Editing a minibinder against an HTH marR-type domain-containing protein

The target was an HTH marR-type domain-containing protein from Lactobacillaceae: MEKLTYFKTEIDPALVTLASQLASGDEFEKTWISSRLADPELAAIVDQLSIINMHTLRAIAVHHLINGVALAEKLGVTRGTISKSTKKLLQLALIQQEKHPDNQKEIHYRLTPAGTAINAQHQALDTYLNQQAQQVVSQFSETDLHNIASFLAKMGQIRKRH

The starting minibinder was: NARIDRLRRRITRMVRAQIGEFGNWWDVALAALALALLNAAASSDDDDERERLARQARKLLRALLGDDFDDDDDDDDRRR

Predicted structure:
Amino acid sequence: MEKLTYFKTEIDPALVTLASQLASGDEFEKTWISSRLADPELAAIVDQLSIINMHTLRAIAVHHLINGVALAEKLGVTRGTISKSTKKLLQLALIQQEKHPDNQKEIHYRLTPAGTAINAQHQALDTYLNQQAQQVVSQFSETDLHNIASFLAKMGQIRKRH
Amino acid sequence: NARIDRLRRRITRMVRAQIGEFGNWWDVALAALALALLNAAASSDDDDERERLARQARKLLRALLGDDFDDDDDDDDRRR
Repeated sequence: MEKLTYFKTEIDPALVTLASQLASGDEFEKTWISSRLADPELAAIVDQLSIINMHTLRAIAVHHLINGVALAEKLGVTRGTISKSTKKLLQLALIQQEKHPDNQKEIHYRLTPAGTAINAQHQALDTYLNQQAQQVVSQFSETDLHNIASFLAKMGQIRKRH
Repeated sequence: NARIDRLRRRITRMVRAQIGEFGNWWDVALAALALALLNAAASSDDDDERERLARQARKLLRALLGDDFDDDDDDDDRRR
């Protein structure tokens, strides 16, 4: 079988299938987190959260006295994305806003107890997924992994330059 | 074409910023796959294939950014 034909019939469809499975991955993550929360009200709230909402929550937990501009920079998204994300987290009572004591125009955020509980399960999920990834990786030789990395990098370079 | 290029820039910026913040590879891999699909769509000369690839990328983007990601975040340069 010609190699380009093999790519089009075997590799490309596998990439599409993987992409479709990853698109369902937020449902897996939400189910994993919500099933580990004793409070069913918190579990229902998890279902409403996007991945950027979860990362916003984590960034607030890590970076105390952080404002929206700094959140956008750290997460690599626009201020509009952060404005929508923090608004949703506020409405769900997962974060609180406070005015900065030295600058009353500056608003910063901190987690509520509910936000802390959800964030803790999100961090536990990260640990679980890394363990699962290690089990998958261990099934491949070092040469296999190098070839996979090389193939993905080379395919990515086709469109990078004009 | 311009919409796809804007989405590519947004996702590229997000991936670069968040690689160091993630404790797991899964969310980074999802963002990288969305970017790969957008790149494939941008270079396709078949309108049906381009639309299919963009639809699949948008599905991943909704999971990443929420259902209304496309309406607000392309406006960071709207008033220059």

All structures and binding outcomes here were predicted by computer, and none was measured.

The first design carried N24L+L30I, and predicted binding was about unchanged from the starting binder, which served as the reference. In a binder loop, N24 had hydrogen-bonded to target D126 and rested against target L129, whereas leucine met target H55. In binder helix 2, L30 had leaned on target L22, while isoleucine only grazed target L22, D26 and I51. Binder W26 also lost touch with target L22. The new contacts may have offset the losses, but neither edit was kept.

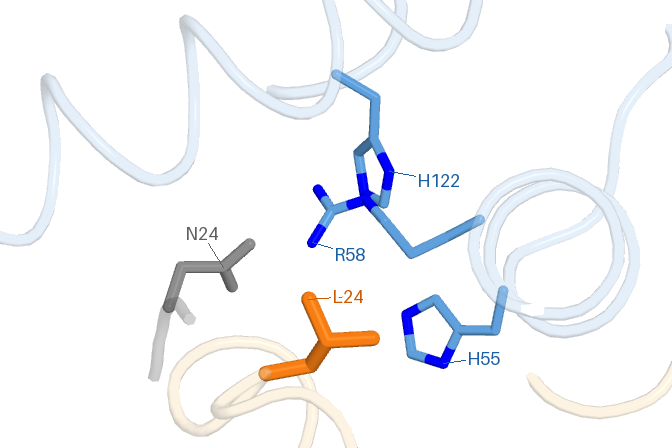
N24L near target H55, R58 and H122, with the old binder laid onto the new pose, the old side chain gray, the new one orange and target residues blue. Here and below, any dashes link polar atoms that lie close in one sampled model; some don't hold up in repeat predictions, and the text doesn't count them.

Q56M, in binder helix 3, left predicted binding essentially unchanged. Neither glutamine nor methionine made a lasting contact with the target, so the more hydrophobic side chain probably had nothing to bury itself against. The reference stayed as it was.

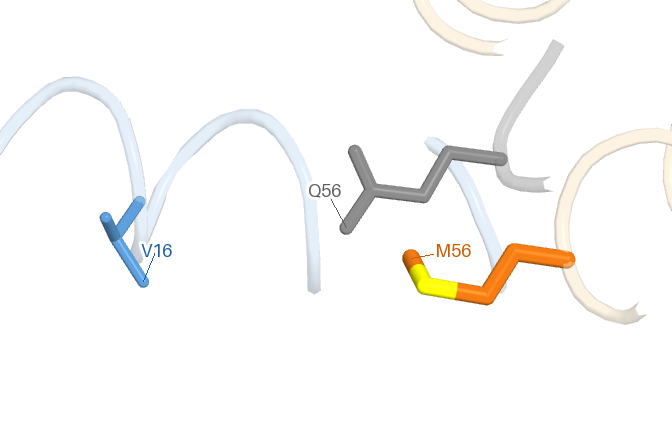
Q56M, shown with target V16.

With R13Y+E21H, both in binder helix 1, predicted binding was reduced. R13 had lain against target G76, and E21 had brushed target R58, H63 and K74. The edited binder could not be placed reliably on the target. A rigid ring at position 13 or the loss of a negative charge near basic target residues might have been responsible, but the pair did not separate these possibilities. Both edits were dropped.

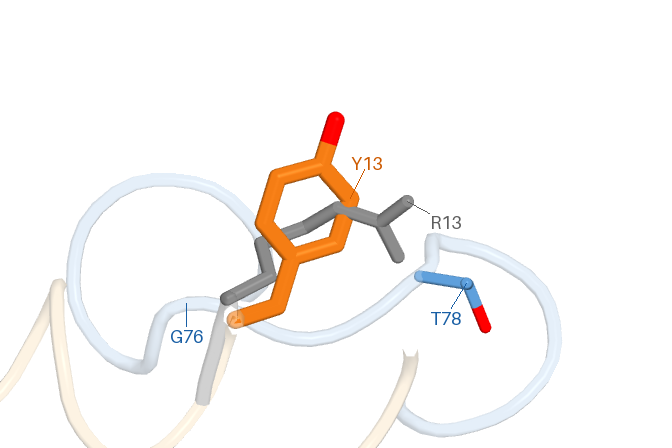
R13Y, shown with target G76 and T78.

The next design, R13L+L30I, had much the same predicted binding as the reference and was not kept. Leucine at position 13 made only light contact with target G76, and I30 sat against target G25 and I51 in place of L22. Elsewhere, binder R10 gained a hydrogen bond to target T81, while binder R8 came near the similarly charged target R161. Favorable and unfavorable changes may have cancelled.

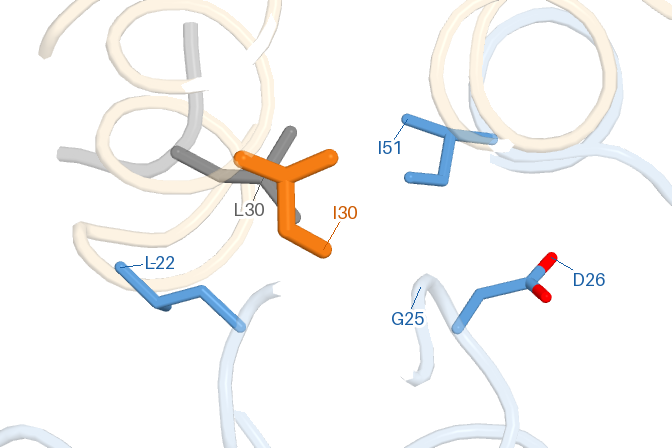
L30I, shown with target L22, G25, D26 and I51.

M14Y reduced predicted binding and was discarded. From binder helix 1, M14 had formed a backbone-to-backbone hydrogen bond with target G76 and nestled against target V77. The tyrosine design gave no dependable arrangement of the complex. Methionine is slender and flexible, so a plausible inference is that a broad ring did not fit where the two backbones came so close.

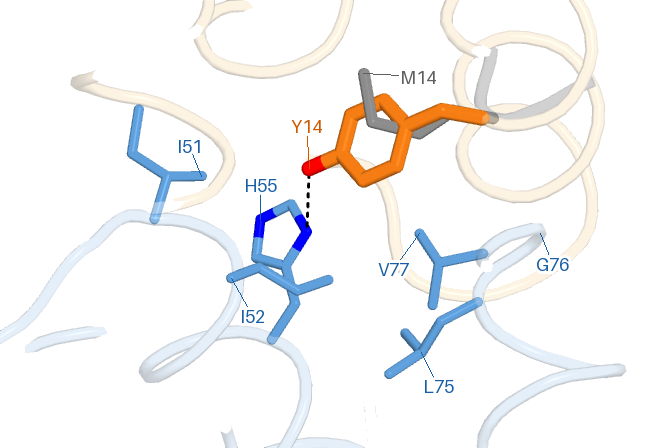
M14Y, shown with target I51, I52, H55, L75, G76 and V77.

For D27V+D72M, predicted binding was reduced, and the reference stood. D27, in binder helix 2, had touched target I51 and hydrogen-bonded to target H55, although it also lay near the negative charge of target E29. Binder D72 was a loop residue without a regular partner. Valine would remove the charge repulsion but also the hydrogen bond, perhaps a poor trade. The new complex was too uncertain to confirm that or to exclude an effect of D72M.

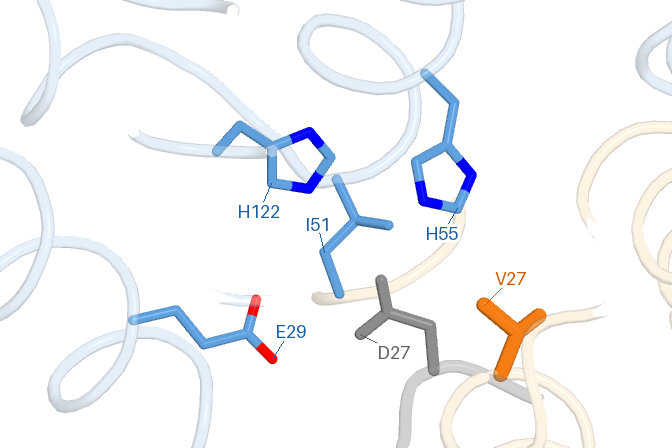
D27V, shown with target E29, I51, H55 and H122.

D27A+S43A greatly reduced predicted binding, left the binder's placement unresolved and was dropped. Alanine could reproduce neither the side-chain hydrogen bond from binder D27 to target H55 nor the one from binder S43, farther along helix 2, to target R159. Both designs that replaced D27 had fared worse, which suggested that its polar group was useful, though neither changed it alone.

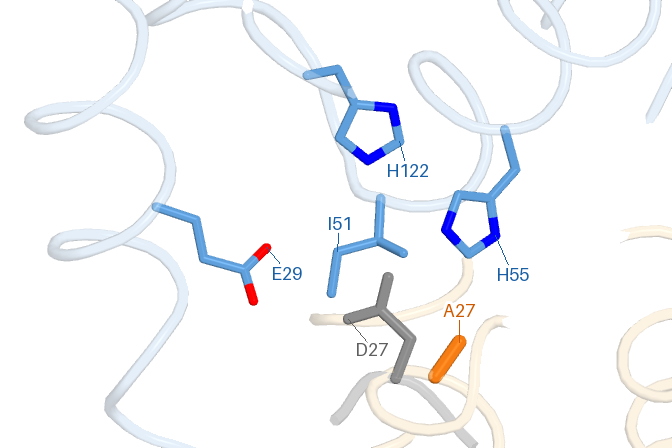
D27A, shown with target E29, I51, H55 and H122.

After L33A in binder helix 2, predicted binding was effectively unchanged. Leucine had contacted target L22, and alanine still reached that residue while also meeting target A19. A small nonpolar side chain apparently sufficed against this target helix, but it offered no clear advantage and was not carried forward.

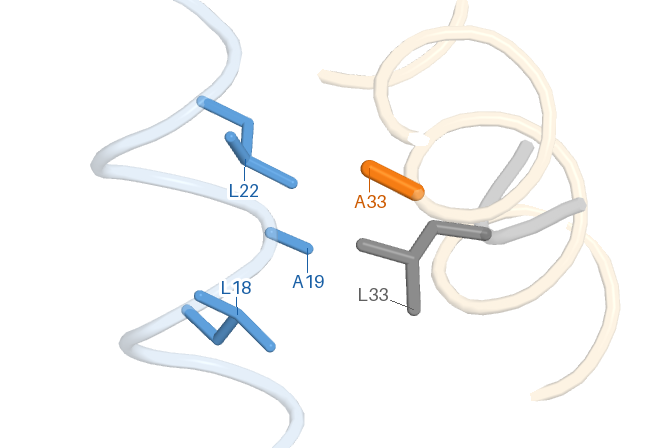
L33A, shown with target L18, A19 and L22.

R13K+D72N made no appreciable difference to predicted binding and was set aside. Lysine preserved the positive charge and the contact with target G76, while binder position 72 still had no steady partner. Binder L33 shifted from target L22 to target A23. Since both lysine and leucine had been tolerated at position 13, arginine itself seemed dispensable there.

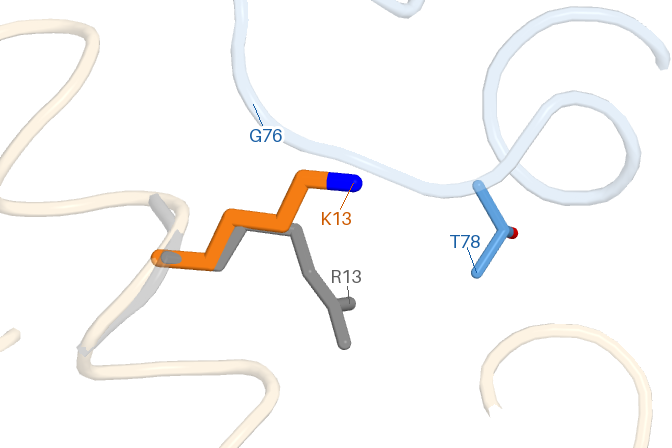
R13K, shown with target G76 and T78.

The single edit F22Q reduced predicted binding. In binder helix 1, the phenylalanine ring had rested against target H55, and with glutamine no trustworthy binding arrangement emerged. A flexible, polar amide probably could not replace the broad surface that an aromatic ring offers a histidine. The reference retained F22.

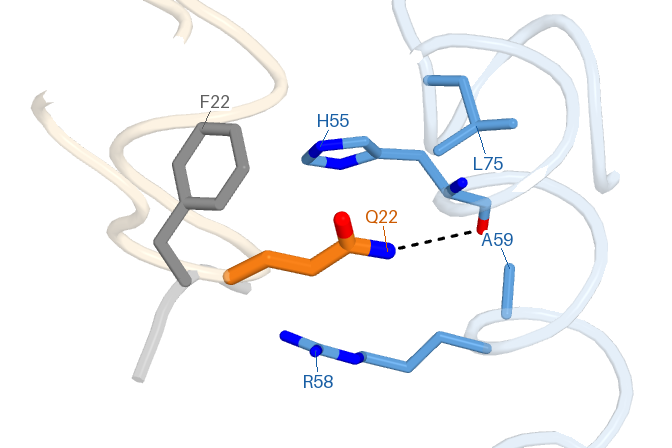
F22Q, shown with target H55, R58, A59 and L75.

W26R+L30R, on successive turns of binder helix 2, improved predicted binding. W26 had contacted target L22 and L129, and L30 had contacted target L22. The arginines preserved those contacts, and each added a salt bridge to target E29. Binder R30 also met target D26 and hydrogen-bonded to the backbone of target G25. Arginine has a nonpolar stem and a positive tip, which probably suited this patch of leucines beside acidic residues. Neither edit was tried alone, and together they became the new reference.

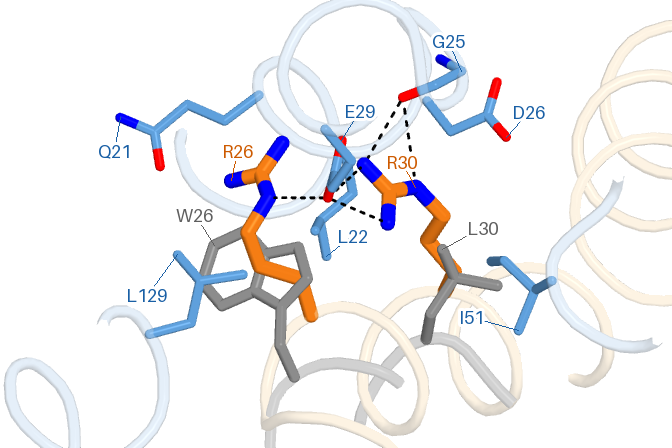
W26R+L30R, shown with target Q21, L22, G25, D26, E29, I51 and L129.

Added to that reference, E21Q+N24G reduced predicted binding and was not kept. The backbone of binder E21 had hydrogen-bonded to target R58, and binder N24 had engaged target D126 and L129. Neither replacement held a steady contact. Binder Q18 also lost its hold on target L75, and binder F22 parted from target A59. The earlier N24L design had given up the bond to target D126 without evident cost, so that loss alone was an unlikely explanation. Glycine may have loosened the loop and the neighboring helix, although E21Q could also have contributed.

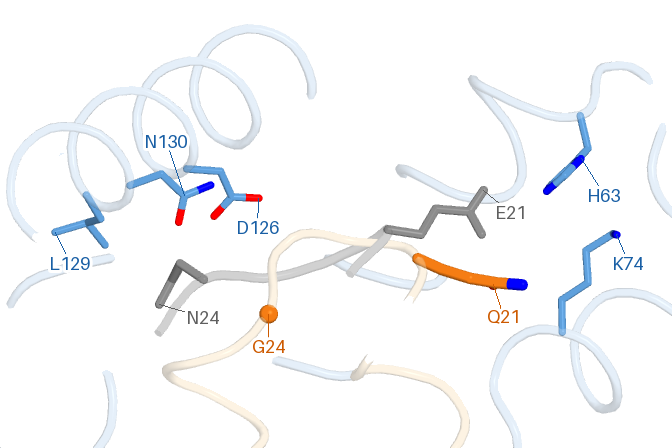
E21Q+N24G, shown with target H63, K74, D126, L129 and N130.

With N24L+A63F, predicted binding was sharply reduced, and both edits were rejected. In binder helix 3, A63 had sat against target D26 and shared a backbone hydrogen bond with target I51. The edited complex was too uncertain to interpret. Because N24L had been tolerated before, crowding by the phenylalanine ring was a reasonable suspicion. That tolerance came from a different background, however, so losing the bond from binder N24 to target D126 might have mattered here.

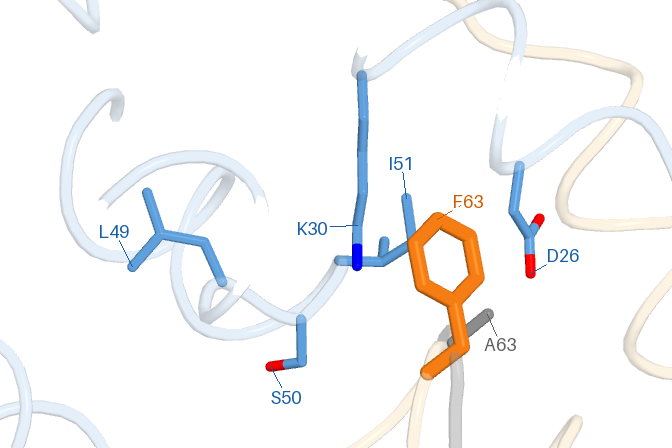
A63F, shown with target D26, K30, L49, S50 and I51.

M14T+R30Y brought a large reduction in predicted binding, with no reliable placement of the binder, and the reference stood. Tyrosine could not replace the salt bridge from binder R30 to target E29, and the short, branched threonine may have fitted less well than methionine beside target G76 and V77. Either edit, or both, could have caused the decline.

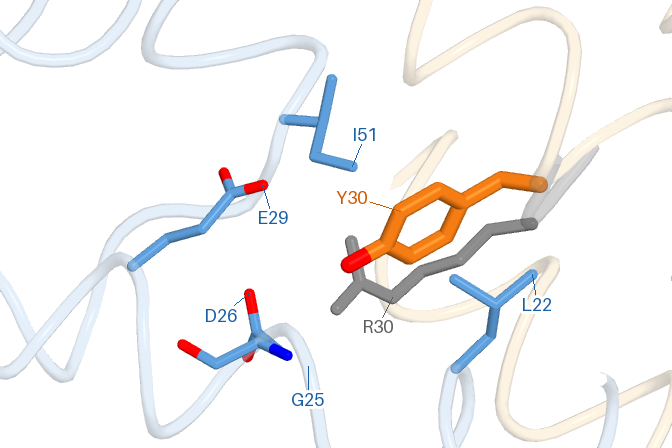
R30Y, shown with target L22, G25, D26, E29 and I51.

When A63L was tried alone, predicted binding was improved. Leucine maintained alanine's contact with target D26 and extended it to target G25, although the backbone bond to target I51 was not evident in this design. Binder L65 gained a contact with target I52, while binder R30 lost one with target D26. Leucine probably filled space that alanine left open, without the rigid bulk of phenylalanine. A63L joined the two arginines in the reference.

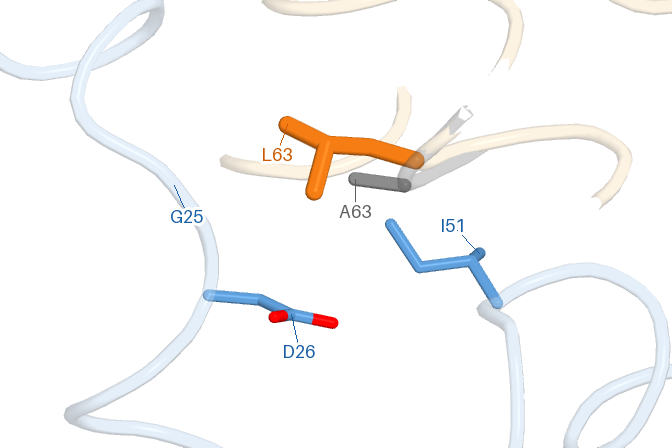
A63L, shown with target G25, D26 and I51.

A17G+F22Y, both in binder helix 1, improved predicted binding and became part of the reference. Beforehand, A17 and F22 had each rested against target L75. Glycine only skimmed target K74, L75 and G76, but tyrosine spread across target H55, R58, A59 and L75, and its backbone hydrogen-bonded to H55. Binder Q18 now bonded to the backbone of target L75 through its own backbone instead of its side chain. Binder M14 lost contact with target V77, and binder D27 no longer lay close to target E29. The wider aromatic contact may have driven the gain, or glycine may have let the helix settle differently, but the two edits were not tested apart.

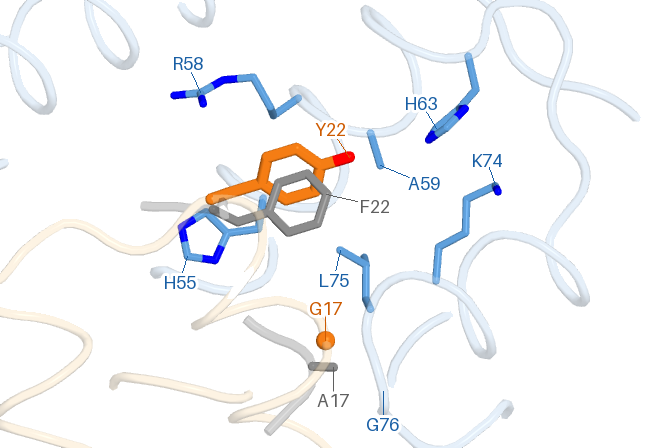
A17G+F22Y, shown with target H55, R58, A59, H63, K74, L75 and G76.

The best design overall therefore carried A17G+F22Y+W26R+L30R+A63L. Its predicted binding was greatly improved over the start, and its interface was modelled with confidence.

Its sequence was: NARIDRLRRRITRMVRGQIGEYGNWRDVARAALALALLNAAASSDDDDERERLARQARKLLRLLLGDDFDDDDDDDDRRR

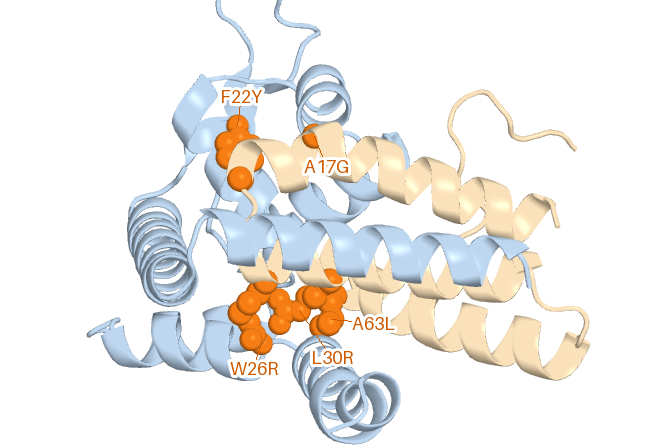
The whole final complex, with the target pale blue, the binder pale orange and the side chains that differ from the start as orange spheres.

Against this target, the predictions favored long, positive side chains at binder positions 26 and 30, able to cover target L22 while pairing with target E29. They favored an aromatic residue at binder position 22, facing target H55 and L75, with tyrosine alongside G17 the best combination tried. At binder position 63, they preferred a medium-sized aliphatic side chain, leucine, against target G25 and D26.

Retained residues carried the rest of the modelled interface. Binder M14 and Q18 bonded to the target backbone at G76 and L75, and the polar binder residues R10, Q18 and N24 bonded to target T81, H55 and D126, respectively. Nonpolar contacts joined binder W25 to target L129 and A133, binder A29, L33 and L60 to target L22, A19 and A23, and binder L64 to target I51. Binder D68 met target K84. Most of these positions were never varied, so their ideal side chains remained unknown.

The predictions disfavored tyrosine at binder position 14 and glutamine at 22. Less certainly, because the edits came in pairs, they disfavored aromatic rings at binder positions 13, 30 and 63, threonine at 14, glycine at 24 and nonpolar replacements for D27. Adding hydrophobic character away from the interface, as at binder position 56, brought no predicted benefit.